Client: My target is RhaS, a transcriptional activator from Salmonella typhimurium: MTVLHSVDFFPSGKAPVAIEPRLPQAAFPEHHHDFHEIVIVEHGTGIHVFNGQPYTISGGTVCFVRDHDRHLYEHTDNLCLTNVLWRSPDAFQFLAGLDQLLPQEQDGYYPSHWRVNQSVLQQVRQLVGLMERAGDGMDAPAVANREILFMQLLVLLRRSSLMEGATNNDAKLNQLMAWLEDHFAEEVCWEAVAEQFSLSLRTLHRQLKQHTGLTPQRYLNRLRLIKARHLLRHSDHSVTEIAYRCGFGDSNHFSTLFRREFNWSPRDIRQGRDAIIQ

The starting minibinder is: MSKEEKELYLEFLAEKGIDEDFLNEFYEKYMSGNDEDDLTEEDLKLDPFEVYMLFQGPAIEYEFEQWLKNR

Backbone model:
């Protein structure tokens, strides 16, 4: 298991925050690090496997990675993201209480991923830009300035995770995509789901394709296949049972689609025959 | 898609309960959308079958291939 160390990522080795753009992020093997990370996806797509759980990520995805979480990127397609890295609370001179602005584990569940709209992404870009231009000064005003900017970012992201009653189409689509993560195995009537989230069929089709490059059913099927790959590696369920658990009605059909998506059969994945990502 | 292949596809859909009335109703919902998305020239070129297929994926394509083999 690869471990990424803070000494390689933070200016002077003492700064509490660092910015690491990945333009693009290539596929990258499973790793963890001794620092915290906020992943902010600008555009493109990929699979983010987080503590063994696969997530389809795209423009607008935000993920809070703790210093013990393990994750990897694979099946990437022009995936461009920015990592905001930060150290333990004792590395900060002026900030306290940061844990109150972070996602909290409840009943063994850690809500690591959510989506933000384009307006929030724009504000994030502005804050990250300011943090990058703030330089590496270690005098009190310079340190305070960088810590204030980081706090502003945390507040912005916390508020975005709590927003309700979304009124624009971008926000409504984000809620629909989040809903699909929890209901991927159900048969989906796109007319009903569009109405549920107050989107027209035309808006749903166009906006989902704009964000992911996929039509609605193709996106859902990709999500199902990603979940199935996870189950193949982490359970003893039969290929047939996994197909049905993930919303497929025919195990032969599932196997064909799975091979088209991953270039490996379900059996190959179970046996670990897929190549280690170089 | 050839005219002949499209006619076979429509026959396949009808056997699944996706008949002309269903396709026309779905088409009307797509074309009547809300004010935020204006119809484009590209939208106006789509027929009811093509609009329906915008929302379909590999599953229906696979089922069609199997249906063809069993004719």
């Amino acid at each position: 298991m690869t471990v990424l160390h803070s000494v390689d990522f933070f200016p002077s080795g003492k700064a509490p925050v660092a910015i690491e753009p990945r333009l693009p992020q290539a596929a990258f093997p499973e790793h963890h690090h001794d620092f915290h990370e906020i992943v902010i996806v600008e555009h493109g797509t990929g699979i983010h496997v987080f503590n063994g759980q696969p997530y389809t990520i795209s423009g607008g995805t935000v993920c809070f990675v703790r210093d013990h979480d393990r994750h990897l990127y694979e099946h990437t397609d022009n995936l461009c993201l920015t990592n905001v890295l930060w150290r333990s609370p004792d590395a900060f001179q002026f900030l306290a209480g940061l844990d109150q602005l972070l996602p909290q584990e409840q009943d063994g569940y850690y809500p690591s991923h959510w989506r933000v709209n384009q307006s929030v992404l724009q504000q994030v870009r502005q804050l990250v830009g300011l943090m990058e231009r703030a330089g590496d000064g270690m005098d009190a005003p310079a340190v305070a300035n960088r810590e204030i900017l980081f706090m502003q970012l945390l507040v912005l992201l916390r508020r975005s995770s709590l927003m309700e009653g979304a009124t624009n189409n971008d926000a409504k689509l984000n809620q629909l995509m989040a809903w699909l993560e929890d209901h991927f195995a159900e048969e989906v009537c796109w007319e009903a789901v569009a109405e549920q989230f107050s989107l027209s069929l035309r808006t749903l089709h166009r906006q989902l394709k704009q964000h992911t490059g996929l039509t609605p059913q193709r996106y859902l099927n990709r999500l199902r296949l990603i979940k199935a790959r996870h189950l193949l590696r982490h359970s003893d369920h039969s290929v047939t049972e996994i197909a049905y658990r993930c919303g497929f009605g025919d195990s032969n059909h599932f196997s064909t689609l799975f091979r088209r998506e991953f270039n490996w059969s379900p059996r190959d994945i179970r046996q670990g025959r897929d190549a280690i990502i170089q | 898609m050839s005219k002949e292949e499209k006619e076979l596809y429509l026959e396949f859909l009808a056997e699944k309960g996706i008949d002309e009335d269903f396709l026309n109703e779905f088409y009307e919902k797509y074309m009547s959308g809300n004010d935020e998305d204006d119809l484009t020239e590209e939208d106006l070129k789509l027929d009811p079958f093509e609009v329906y297929m915008l929302f379909q994926g590999p599953a229906i394509e696979y089922e069609f291939e199997q249906w063809l083999k069993n004719r």

How does it sit?

Consultant: All structures and outcomes here are computed, not measured. The binder has 71 residues, so higher numbers belong to the target. Its Phe55 rests among Trp190, Leu201, His205 and Pro216, with Phe26 and Tyr30 also covering Leu201. An acidic stretch faces Arg202 and Arg206, while the binder's fifth helix reaches Arg218, His253 and Arg260. This design is the incumbent until a variant beats it.

Client: What does D43I do?

Consultant: Predicted affinity falls. Asp43, in the third helix, forms a salt bridge with Arg206, whereas isoleucine finds no lasting contact. Losing that charge pair probably explains the drop.

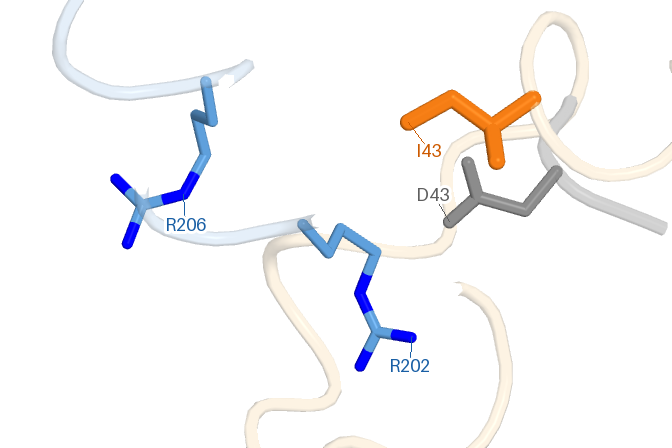
D43I near Arg202 and Arg206, with the old side chain gray, the new one orange and target residues blue. These views use one predicted model apiece and draw its polar contacts as dashes; only those that persist from model to model count as bonds in the text.

Client: And L39F, in the loop?

Consultant: Predicted affinity is about the same, so Leu39 stays. Either side chain lies against Arg202. With the ring, Tyr62 gains contact with Asp250, but Met31 and Asp37 lose hydrogen bonds to Arg202 and Thr203, respectively.

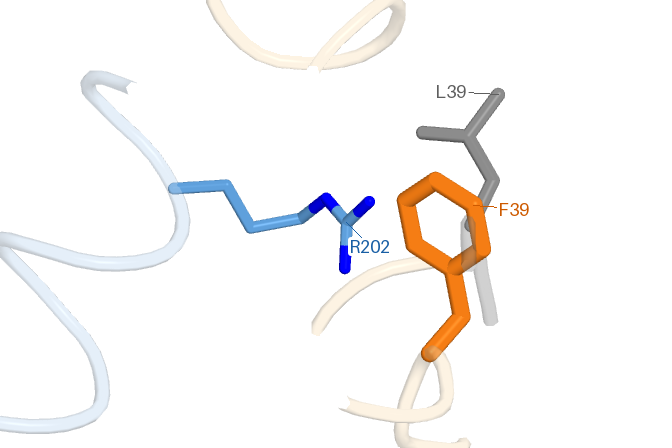
L39F beside the target's Arg202.

Client: What about K29Y with D37L?

Consultant: This variant is predicted to bind much more weakly, and it cannot be placed reliably on the target. In the incumbent, Lys29 in the second helix pairs with Glu191, while the loop's Asp37 pairs with Arg206 and hydrogen-bonds to Thr203. Both changes remove a complementary charge, so either could be responsible.

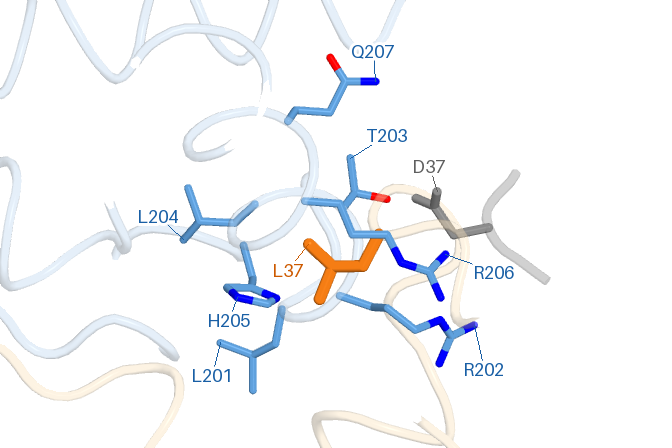
D37L laid onto the earlier design's pose, with target residues Leu201 through Gln207.

Client: How does Y30W fare?

Consultant: Predicted affinity holds about level, and Tyr30 is retained. Tryptophan keeps this second-helix position's contacts with Leu201 and Arg202 and extends to His205. The backbone hydrogen bond from Asp38 to Arg206 disappears, perhaps offsetting the gain.

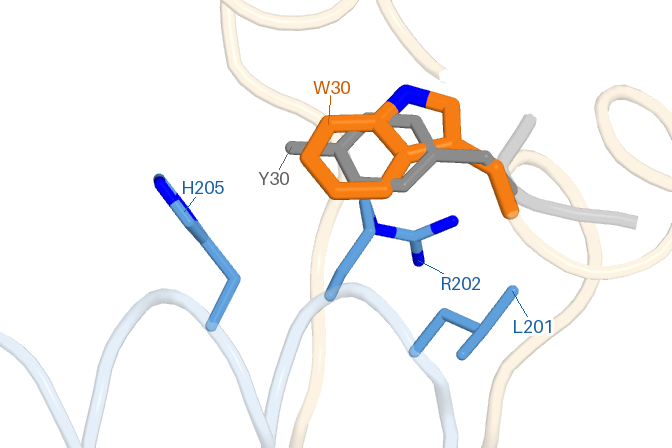
Y30W with the target's Leu201, Arg202 and His205.

Client: What happens with L54D and F55R?

Consultant: Predicted affinity is far lower, and no dependable bound arrangement emerges. Both original fourth-helix residues touch His205, and Phe55 also covers the nonpolar patch around Trp190 and Leu201. Burying charges there is probably costly, though the two effects cannot be separated.

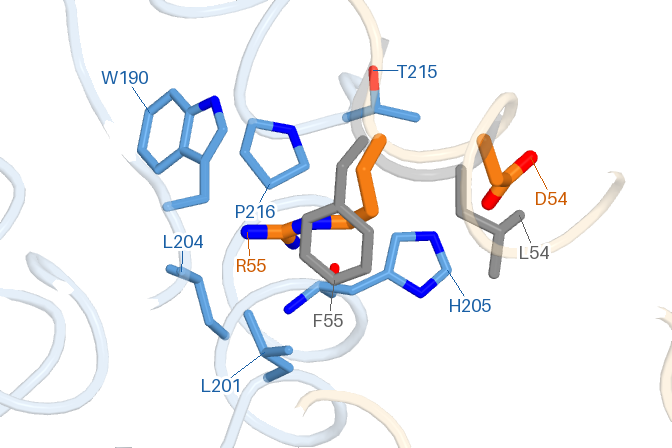
L54D and F55R laid onto the earlier design's pose, near the target's Trp190, Leu201, His205 and Pro216.

Client: And Q56M, in that same helix?

Consultant: It is predicted to bind more tightly and becomes the incumbent. Gln56 only grazes Thr215, Gln217 and Arg218, and methionine only brushes Trp190. A less polar side chain may suit the edge of that patch, but such faint contacts do not really explain the gain.

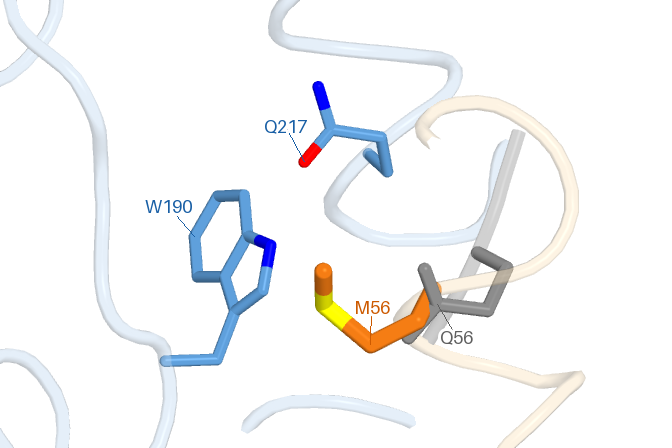
Q56M near the target's Trp190 and Gln217.

Client: With Met56 carried forward, what do L39D and P58N do?

Consultant: Together they lower predicted affinity. Leu39 lies against Arg202, and Pro58, in the fifth helix, against Gln217 and Arg218. Their replacements merely skim Arg206 and Arg218, respectively. Arg202 gains a salt bridge with Asp43 but loses backbone hydrogen bonds with Tyr30, Met31 and Asp37. The added charge pairing apparently fails to cover these losses.

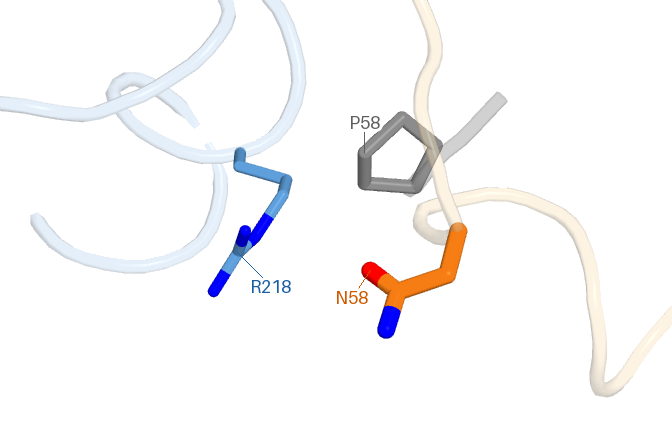
P58N beside the target's Arg218, with the old binder laid onto the new pose.

Client: How about K29R with Y30W?

Consultant: The pair is predicted to bind more weakly. Arginine keeps the salt bridge to Glu191, and tryptophan rests against His205 where tyrosine makes a hydrogen bond. Asp37 also loses its backbone hydrogen bond to Arg202. Y30W alone is neutral on the starting design, but the background now differs, so K29R cannot simply take the blame.

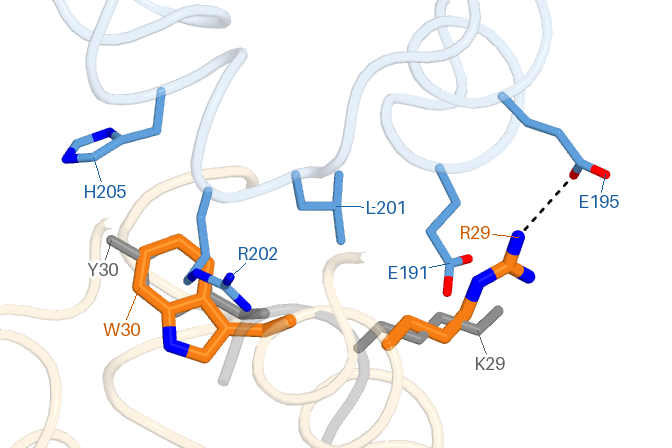
K29R and Y30W with the target's Glu191, Leu201, Arg202 and His205.

Client: What of K6R?

Consultant: Predicted affinity is essentially unchanged, so Lys6 remains. Neither side chain at this first-helix position holds any contact with the target, and the charge is conserved.

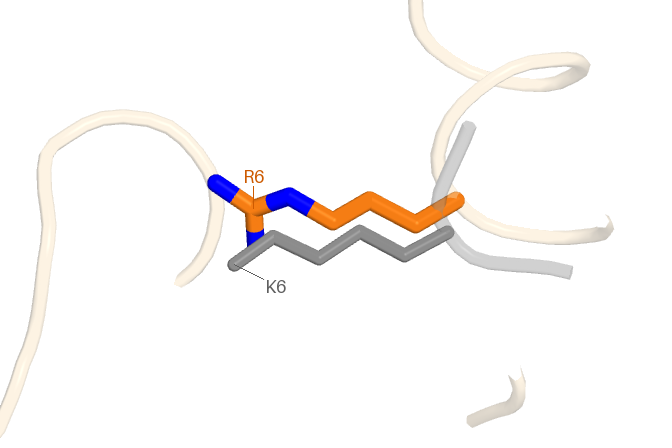
K6R, with no target residue close enough to draw.

Client: And A59S, in the fifth helix?

Consultant: It makes little difference to predicted affinity and is not kept. Serine, small like alanine, sits against Gln217 too. Phe55 and Met56 gain contacts with Gln217, while Pro58 loses its hold on Gln217 and Arg218, which may amount to an even trade.

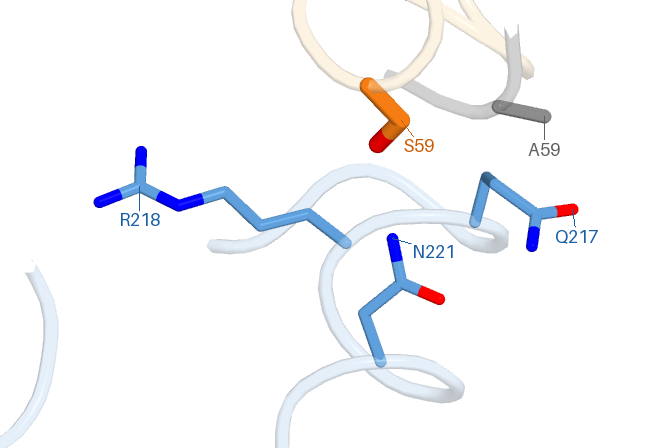
A59S among the target's Gln217, Arg218 and Asn221.

Client: What comes of F26L with F55W?

Consultant: Predicted affinity falls steeply, and the binder's placement becomes uncertain. In the incumbent, Phe26 in the second helix touches Glu191 and shares Leu201 with Phe55. Shrinking one side chain while enlarging the other may spoil their joint fit.

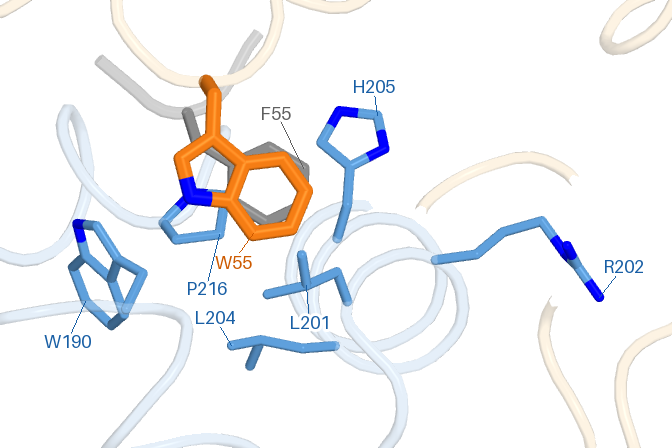
F55W with target residues including Trp190, Leu201, His205 and Pro216.

Client: And F55W with Y62V?

Consultant: That variant is also predicted to bind much more weakly. Trp55 keeps phenylalanine's partners and adds Leu204 and a backbone hydrogen bond to Thr215. In the fifth helix, Val62 leaves Asp250, keeps His253 and adds Thr256, Leu257 and Arg260. Pro58 loses its packing and Tyr30 its hydrogen bond to His205, but the contacts hardly explain so large a fall. Appearing in both variants makes F55W suspect, without isolating it.

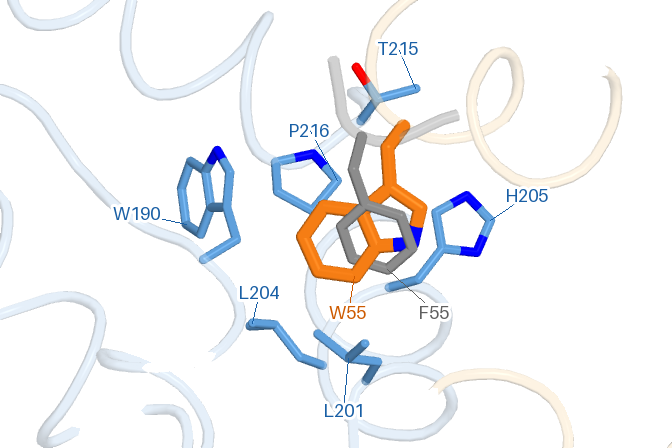
F55W near the target's Trp190, Leu201, Leu204, His205, Thr215 and Pro216.

Client: What about F55I with Y62H?

Consultant: Predicted affinity is lower than the incumbent's. Isoleucine touches Trp190 and His205 but misses Leu201 and Pro216. His62 stays against His253 and hydrogen-bonds to Asp250, while Lys29 loses its salt bridge to Glu191. Poorer coverage of the nonpolar patch is a plausible cause, though either change may contribute.

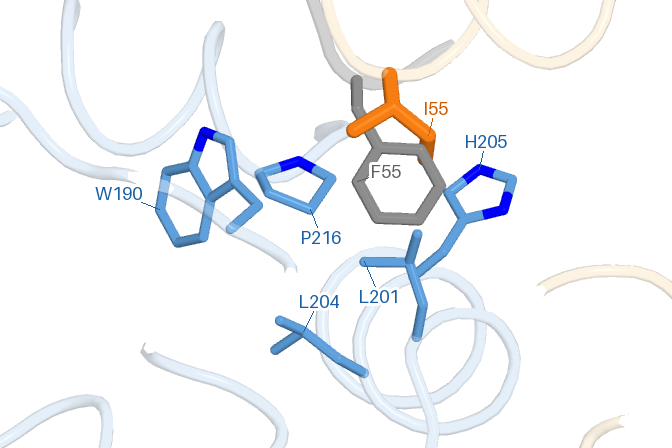
F55I among the target's Trp190, Leu201, Leu204, His205 and Pro216.

Client: How does L54K do?

Consultant: Predicted affinity stays roughly where it is, and Leu54 is kept. Lysine still lies against His205, presumably through its long carbon chain, and adds a backbone hydrogen bond to it. Elsewhere, Met56 replaces Pro58 against Gln217, and the Lys29 salt bridge is lost.

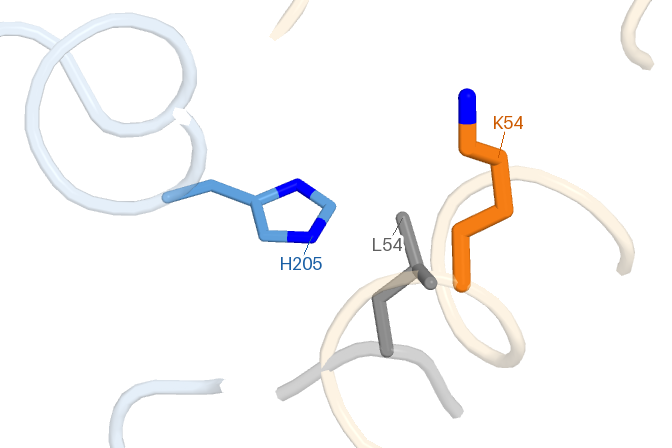
L54K beside the target's His205.

Client: And N34S with A59D?

Consultant: Predicted affinity rises, making this variant the incumbent. Loop position 34 stays peripheral, brushing Arg202 instead of Ser200. Where Ala59 touches Gln217, Asp59 forms a salt bridge with Arg218, hydrogen-bonds to Asn221 and meets Leu257. Backbone hydrogen bonds also appear from Phe55 to Gln217 and from Gly57 to Thr215, although Tyr62 leaves His253. The new charge pair seems the likeliest cause, but neither change is tested alone.

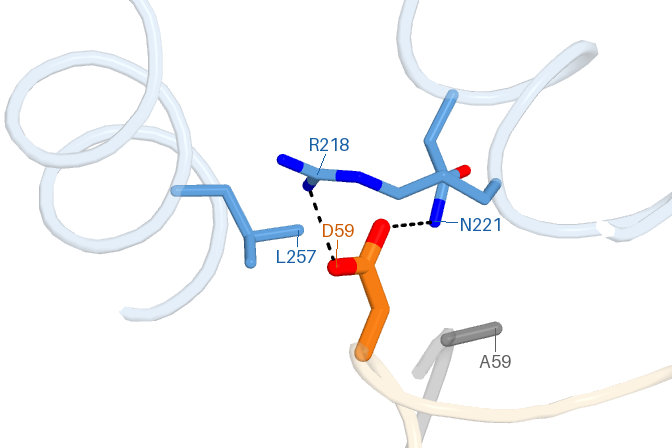
A59D with the target's Arg218, Asn221 and Leu257, the old binder laid onto the new pose.

Client: Which design is best overall?

Consultant: The one carrying N34S, Q56M and A59D, which is predicted to bind far more tightly than the start, with a confidently modelled interface: MSKEEKELYLEFLAEKGIDEDFLNEFYEKYMSGSDEDDLTEEDLKLDPFEVYMLFMGPDIEYEFEQWLKNR

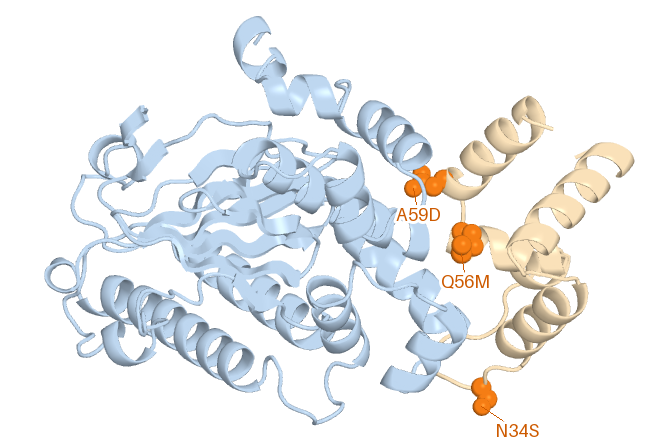
The final complex, with the target pale blue, the binder pale orange and side chains that differ from the start as orange spheres.

Client: So what does this target want from a binder?

Consultant: The predictions favor an aromatic core flanked by acids. Phe55 covers Trp190, Leu201, His205 and Pro216, supported by Phe26 and Tyr30, with methionine preferred to glutamine at position 56. Asp37 and Asp43 pair with Arg206, Asp59 pairs with Arg218, and backbone hydrogen bonds hold Arg202. Individually, tryptophan at binder position 30, phenylalanine at 39 and lysine at 54 are tolerated without benefit.

They argue against nonpolar replacements for the acids facing Arg206, and against making Leu39 and Pro58 polar together. They also favor keeping phenylalanine at 55: every variant with a charged, smaller or larger residue there has lower predicted affinity, although each carries a second change.